# Nanobody design against a Micrococcaceae DNA primase/nucleoside triphosphatase C-terminal domain-containing protein

Target: MGVSKIDRFLSEATAPDQDGDASLRKDQLYGLYTSWCMLNQCIPAAAGEFWSEMKTRRIRSTDSRLRMTGAAAADYILATRPALV

Starting nanobody (both chains numbered sequentially): QVQLQESGGGLVQTGGSLRLSCKASGRNFKLMVVAWSRQAPGKQREFVASIDGLDSKTYYSGSVKGRFTVSRDNAKETVYLQMNDLKPEDSAVYYCAAGASGYRGSGSDGGFYWGRGTQVTVSS

Folding the sequences together gives this model.
Amino acid sequence: MGVSKIDRFLSEATAPDQDGDASLRKDQLYGLYTSWCMLNQCIPAAAGEFWSEMKTRRIRSTDSRLRMTGAAAADYILATRPALV
Amino acid sequence: QVQLQESGGGLVQTGGSLRLSCKASGRNFKLMVVAWSRQAPGKQREFVASIDGLDSKTYYSGSVKGRFTVSRDNAKETVYLQMNDLKPEDSAVYYCAAGASGYRGSGSDGGFYWGRGTQVTVSS
Repeated sequence: MGVSKIDRFLSEATAPDQDGDASLRKDQLYGLYTSWCMLNQCIPAAAGEFWSEMKTRRIRSTDSRLRMTGAAAADYILATRPALV
Repeated sequence: QVQLQESGGGLVQTGGSLRLSCKASGRNFKLMVVAWSRQAPGKQREFVASIDGLDSKTYYSGSVKGRFTVSRDNAKETVYLQMNDLKPEDSAVYYCAAGASGYRGSGSDGGFYWGRGTQVTVSS
């Protein structure tokens, strides 16, 4: 019995944001999750299913209290880069 | 506005060392995750190393672990990548990127910033 992909994502790409100054917004947390999925060669769950899983873990979309970390954070930042002219 | 400026790239022989700098002038530097990535011609961009904004925890790809060290100096608003024991496969353009989730800076990019890159070439 293994750790779920959602739990791996949370442990590998997020950390608690105690002060609330760097908490991921709803769109950012899902974006980070898709980056983590790409790095781990898995297909991301749709946003609705993803947020269902967050709700069961008491992670609120309006205040996640999670900051981003690790290789997924780097990929997420780079993936949001505007196209250069 | 936050601006990123990489420096320290160049030509070095196998086994040599370089230190890259990423200066991130602007507000909220201490909250920013700063990440180094690299891209060689004909290859996909790959993660190299990152350092968290608050607790300064560091992360490394397996290919550089033990040879590269990322660090930050909040007073200078600068992140460094110390690259030791360089190999020809380390040759690439190195990019820094920085962002603080949740922060809404004055820009339209949502608080994420990207450098233009610095070339590192390791000769055999």

All structures and binding effects here were computed, not measured.

## Round 1: G99E and G110L

In the binder's CDR3, G99 grazed target M68 and I77, and G110 grazed target Q28. Replacing both made the modelled interaction much weaker, so the starting design remained the parent, the best so far. No reliable pose emerged; the loop may have needed a glycine's flexibility or small size in this setting.

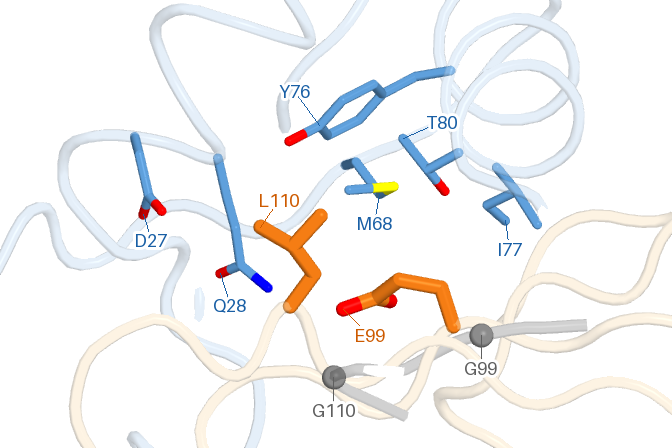
G99E and G110L near target Q28, M68 and I77, with old side chains gray, new ones orange and target residues blue. The close-ups each come from a single predicted structure, whose polar contacts are dashed; some don't hold up in repeat predictions, and the text doesn't count them.

## Round 2: G99E and S101H

G99E was paired with a change at binder S101, which hydrogen-bonded to the target's A22 backbone and lay against L24 and M68. The modelled interaction weakened sharply, and the parent stayed. Again the pose was uncertain, casting suspicion on the shared glutamate, though histidine could also have crowded the site.

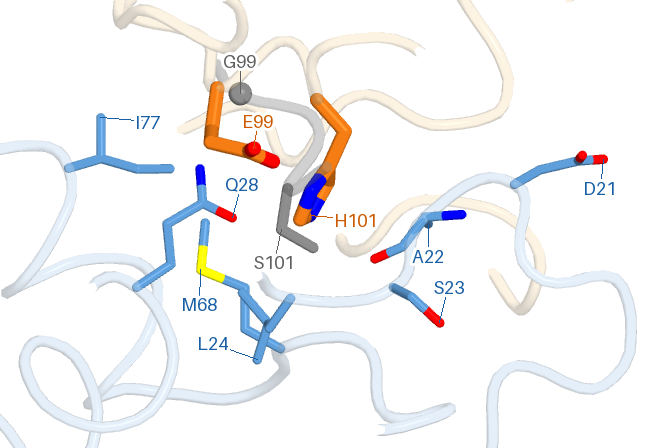
S101H and G99E near target A22, L24, M68 and I77.

## Round 3: M32Y, S101T and G110L

M32, in CDR1, had no stable target contact, while S101 and G110 sat as described above. These changes strengthened the modelled interaction and gave a new parent. T101 kept serine's contacts and added target Q28, perhaps through its extra methyl group. Neither Y32 nor L110 touched the target consistently, but their contributions could not be ruled out.

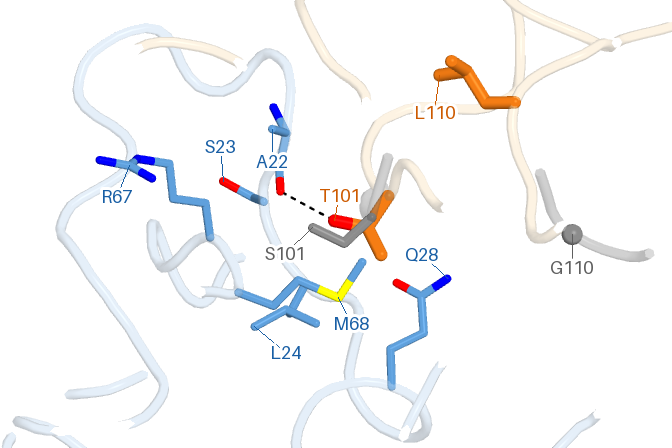
S101T and G110L near target A22, L24, Q28 and M68.

## Round 4: L54Y, T101S and G102I

L54, in CDR2, brushed target D17, A22 and R67. T101 touched target A22, L24, Q28 and M68, and G102 shared a backbone hydrogen bond with target S23. The modelled interaction got weaker, leaving the parent in place. Y54 rested on R67, and S101 bonded to S23 and Q28 but left A22 and M68. I102 lacked glycine's bond. These CDR3 losses may have outweighed the gains.

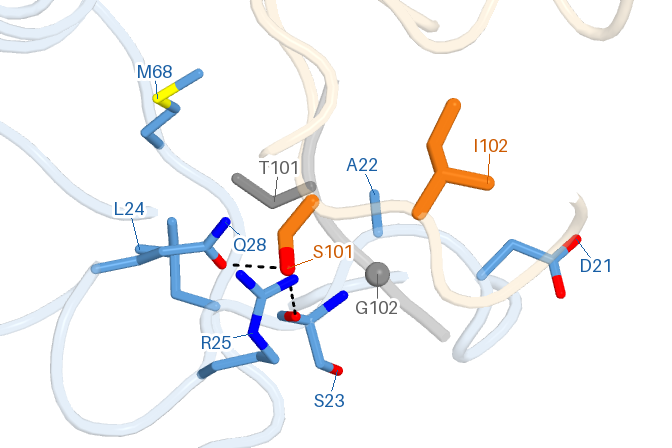
T101S and G102I near target A22, S23, Q28 and M68.

## Round 5: S50P, L54I and Y113F

In CDR2, S50 lightly touched target G70 and A74, and L54 skimmed target D17, A22 and R67. CDR3's Y113 had no lasting contact. With a far weaker modelled interaction, the variant was dropped. It had no dependable pose, possibly because proline, lacking a backbone NH, disturbed the strand around position 50.

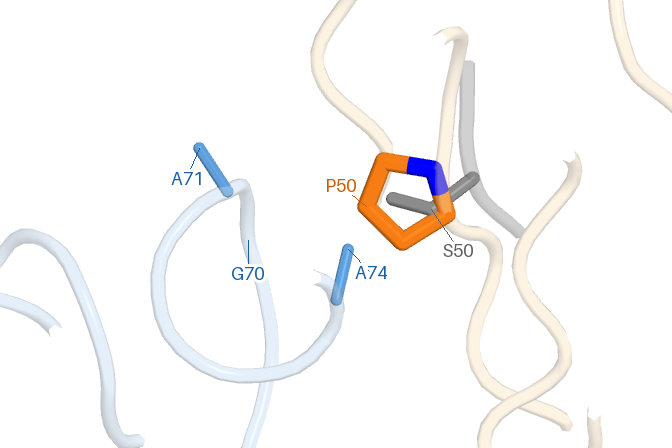
S50P near target G70, A71 and A74.

## Round 6: G99E and G102V

The parent's G99 still grazed target M68 and I77, and G102 still bonded to the target's S23 backbone. The modelled interaction grew stronger, and both changes were carried forward.

The pose shifted. E99 lay against M68, while V102 made no steady contact. Binder K30 formed a salt bridge with target D19, and Y32 engaged target D21 and A22, although binder D55 lost its bridge to target R67. G99E had featured in two setbacks, so its value probably depended on the surrounding residues.

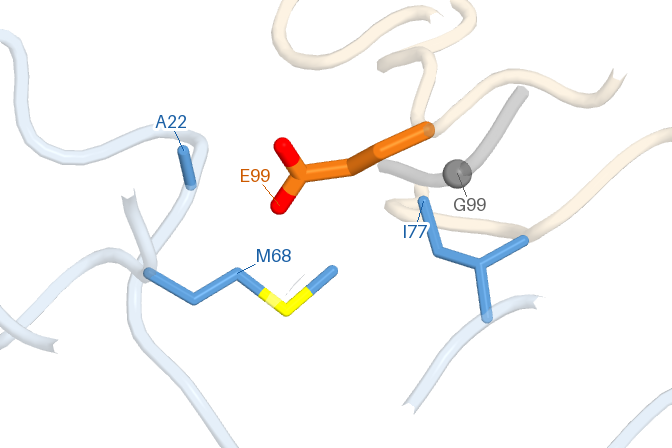
G99E near target A22, M68 and I77.

## Round 7: L110F and F112W

In CDR3, L110 now rested on target A22, and F112 nestled among target M68, Y76, I77 and T80. Enlarging both weakened the modelled interaction greatly, and neither change was kept. F110 moved to target R25, and W112 gained a hydrogen bond to T80 but lost M68. The larger rings probably fitted less snugly.

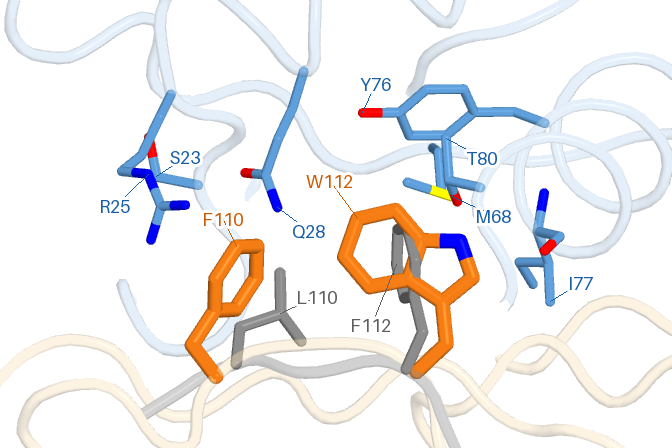
F112W and L110F near target R25, M68, Y76, I77 and T80.

## Round 8: D52R, L54K and F112L

In CDR2, D52 hydrogen-bonded to target T69 and L54 leaned on target R67; F112 occupied its largely hydrophobic patch. The modelled interaction came out much weaker than the parent's, which stood. R52 kept the T69 bond and K54 paired with target D19, but L112 only grazed I77 and T80. Lost aromatic packing and added positive charge near R67 were both plausible causes.

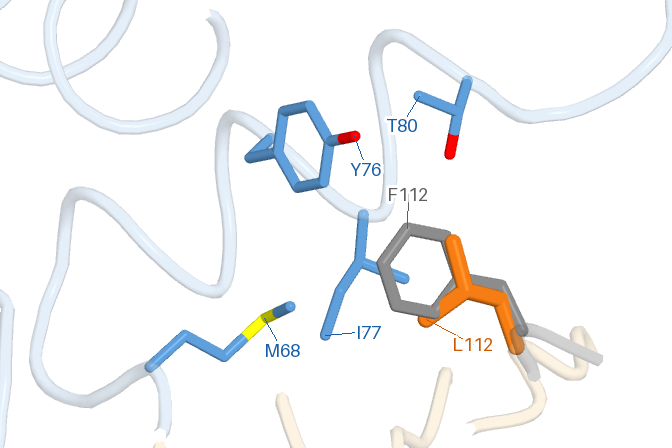
F112L near target M68, Y76, I77 and T80.

## Round 9: Y32M, E99G and L110N

Binder Y32 bonded to target D21 and touched A22, E99 contacted target M68, and L110 also touched A22. A large weakening of the modelled interaction followed, so the parent was retained. M32 and N110 made no stable contacts, and G99 made only faint ones. Binder K30 lost target D19, and binder T101 and Y103 lost their bonds to D21, suggesting that the grip on this target loop was cooperative.

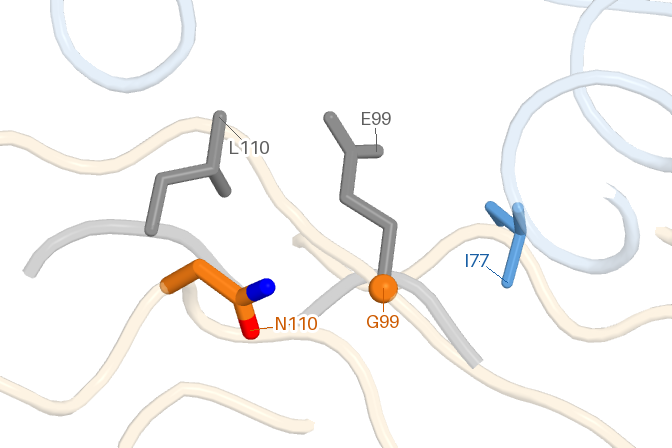
L110N and E99G near target I77, with the old binder laid onto the new pose.

## Round 10: E99D, Y103F and S108D

Within CDR3, E99 touched target M68, Y103 hydrogen-bonded to target D21, and S108 brushed D21. The modelled interaction became far weaker, and the changes were discarded. No trustworthy pose remained. Removing the tyrosine hydroxyl, placing an acid beside D21 or shortening residue 99 could each have hurt.

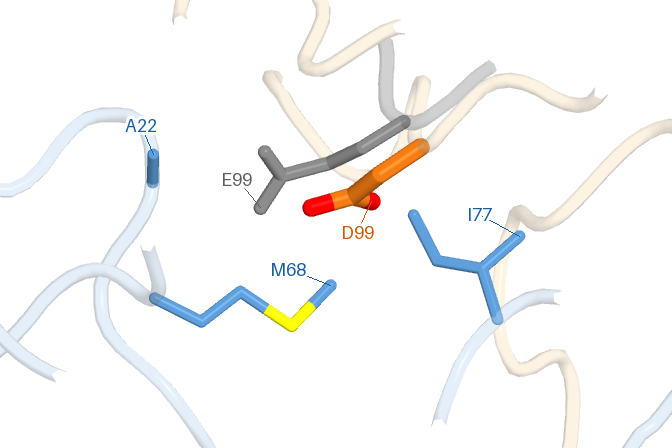
E99D near target A22, M68 and I77.

## Round 11: Y32L, Y59I and S108P

Y32 contacted target D21 and A22, CDR2's Y59 lay on target G70, and S108 skimmed D21. A stronger modelled interaction made this variant the parent. L32 kept only A22, I59 added target A71, and P108 pressed against D21, perhaps stiffening CDR3. Binder K30 gained a salt bridge to D21, while binder A35 and R45 engaged target L78. No single change could be credited.

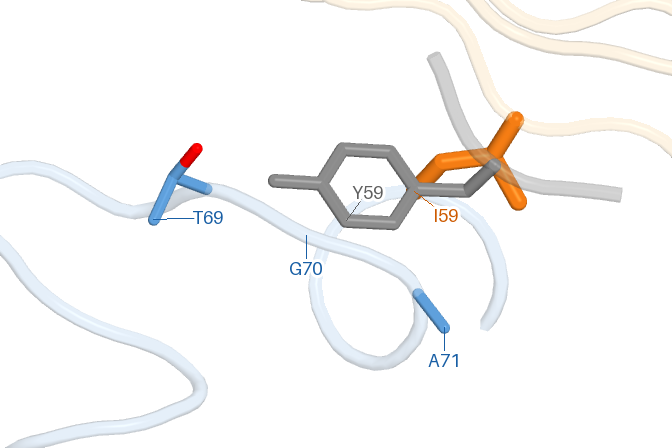
Y59I near target T69, G70 and A71.

## Round 12: L54Y, I59Y and L110I

L54 touched target R67, and I59 covered target G70 and A71. L110 lay against target A22 and L24, its backbone bonding to target R25 and Q28. The modelled interaction was essentially unchanged, and the parent stayed. Y54 kept R67, Y59 lost A71, and I110 traded L24 for Q28 while preserving the backbone bonds. These similar contacts suggested some tolerance at all three positions.

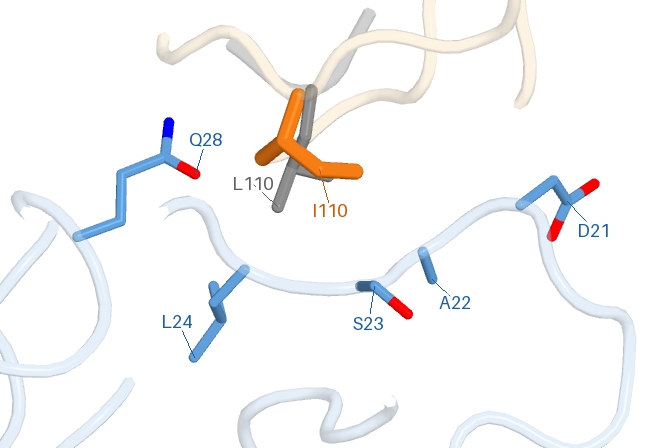
L110I near target A22, L24 and Q28.

## Round 13: L32G, A97L and Y103H

L32 rested on target A22, A97 at the base of CDR3 grazed target I77 and L78, and Y103 bonded to target D21. This set left the modelled interaction much weaker and was not adopted. H103 retained the bond, but G32 lost contact. L97 pressed on I77 and L78 while binder A35, S37 and R45 lost L78, so the leucine may have wedged the surfaces apart.

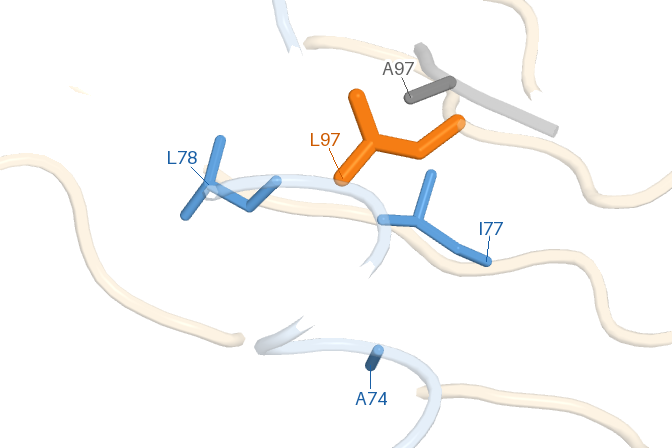
A97L near target A74, I77 and L78.

## Round 14: L32V and D52S

Binder L32 touched target A22, and D52 held target R67 by a salt bridge and T69 by a hydrogen bond. The parent survived, as the modelled interaction weakened markedly. V32 still reached A22, but S52 only brushed its former partners, and binder D109 lost its bridge to target R25. Losing the charge at 52 was the likelier cause.

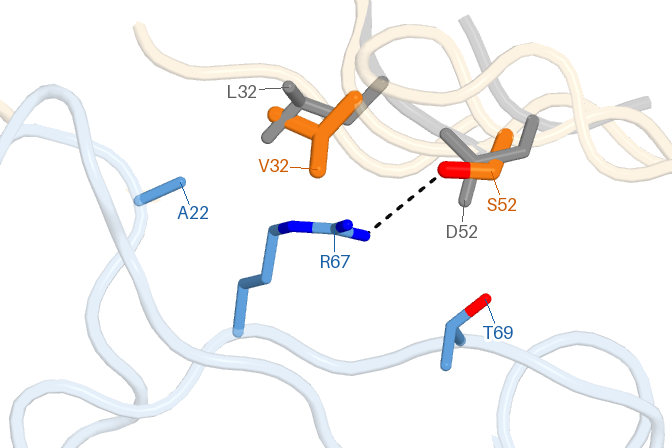
D52S and L32V near target A22, R67 and T69.

## Round 15: S50M and L54I

In CDR2, S50 grazed target A74 and L54 lay against target R67. The modelled interaction held about level, so the parent was kept. M50 reached target G70 and A74 without evident benefit, and I54 preserved the R67 contact. This tolerance made L54I a less likely culprit in round 5.

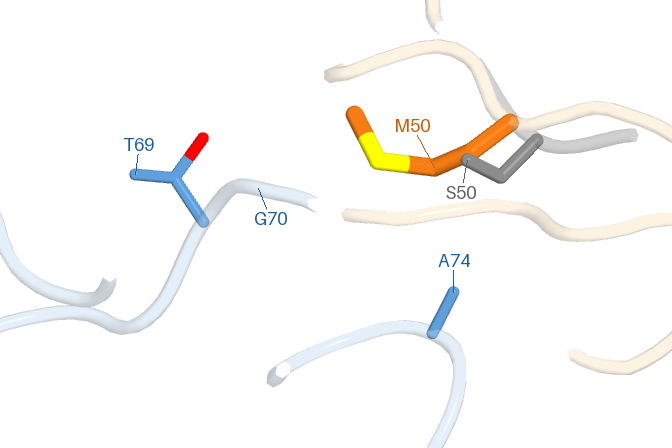
S50M near target T69, G70 and A74.

## Round 16: Y103N and L110W

Y103 bonded to target D21, and L110 combined packing against target A22 and L24 with backbone bonds to R25 and Q28. The modelled interaction got far weaker, and both changes were dropped. N103 lost contact. W110 touched A22, L24 and Q28 but lacked the backbone bonds, and the bridge from binder D109 to R25 disappeared. Tryptophan's bulk may have displaced the loop.

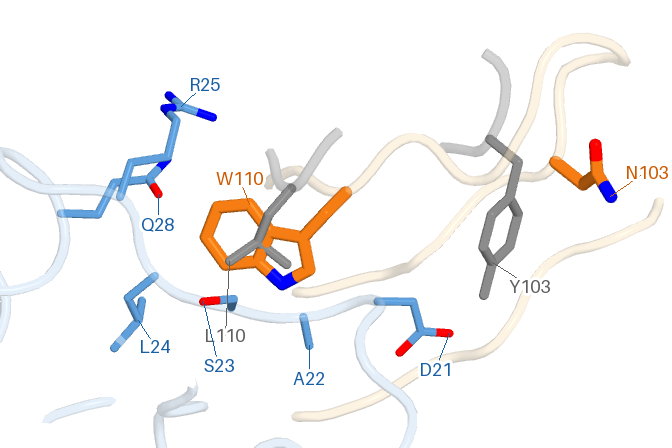
L110W and Y103N near target D21, A22, L24, R25 and Q28.

## The resulting design

The round 11 design was best overall, with a confidently predicted interface and a far stronger modelled interaction than the start. It carried M32L, Y59I, G99E, S101T, G102V, S108P and G110L.

Final sequence: QVQLQESGGGLVQTGGSLRLSCKASGRNFKLLVVAWSRQAPGKQREFVASIDGLDSKTIYSGSVKGRFTVSRDNAKETVYLQMNDLKPEDSAVYYCAAEATVYRGSGPDLGFYWGRGTQVTVSS

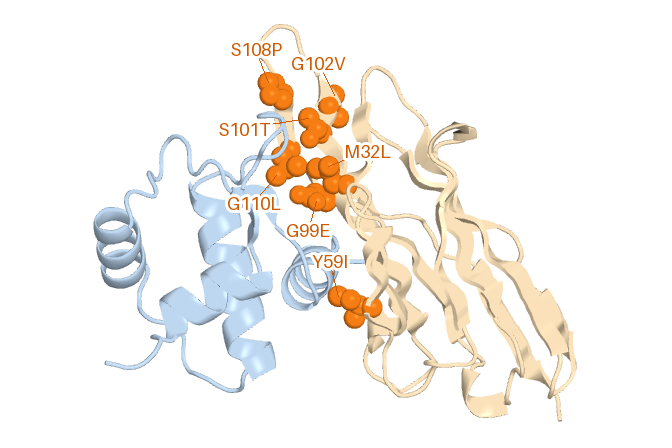
The final complex, with the target pale blue, the binder pale orange and side chains differing from the start as orange spheres.

## What the target wants

The predictions favored hydrophobic cover for target M68 and the helix spanning A74 to T80. Binder F112 was central, supported by V33, A35, F47, W114 and E99, whose fit depended on context.

At the target's charged residues, they favored complementary partners: binder K30 for D19 and D21, hydrogen-bond donors T101 and Y103 for D21, D52 for R67, and D109 for R25. Leucine at binder position 32 and leucine or isoleucine at 110 suited target A22, while 54 and 59 tolerated aliphatic or aromatic side chains.

Although changes were always tested in combination, the predictions argued against proline at binder position 50, extra bulk at 97, large rings at 110, an acid at 108, and replacing D52, Y103 or F112.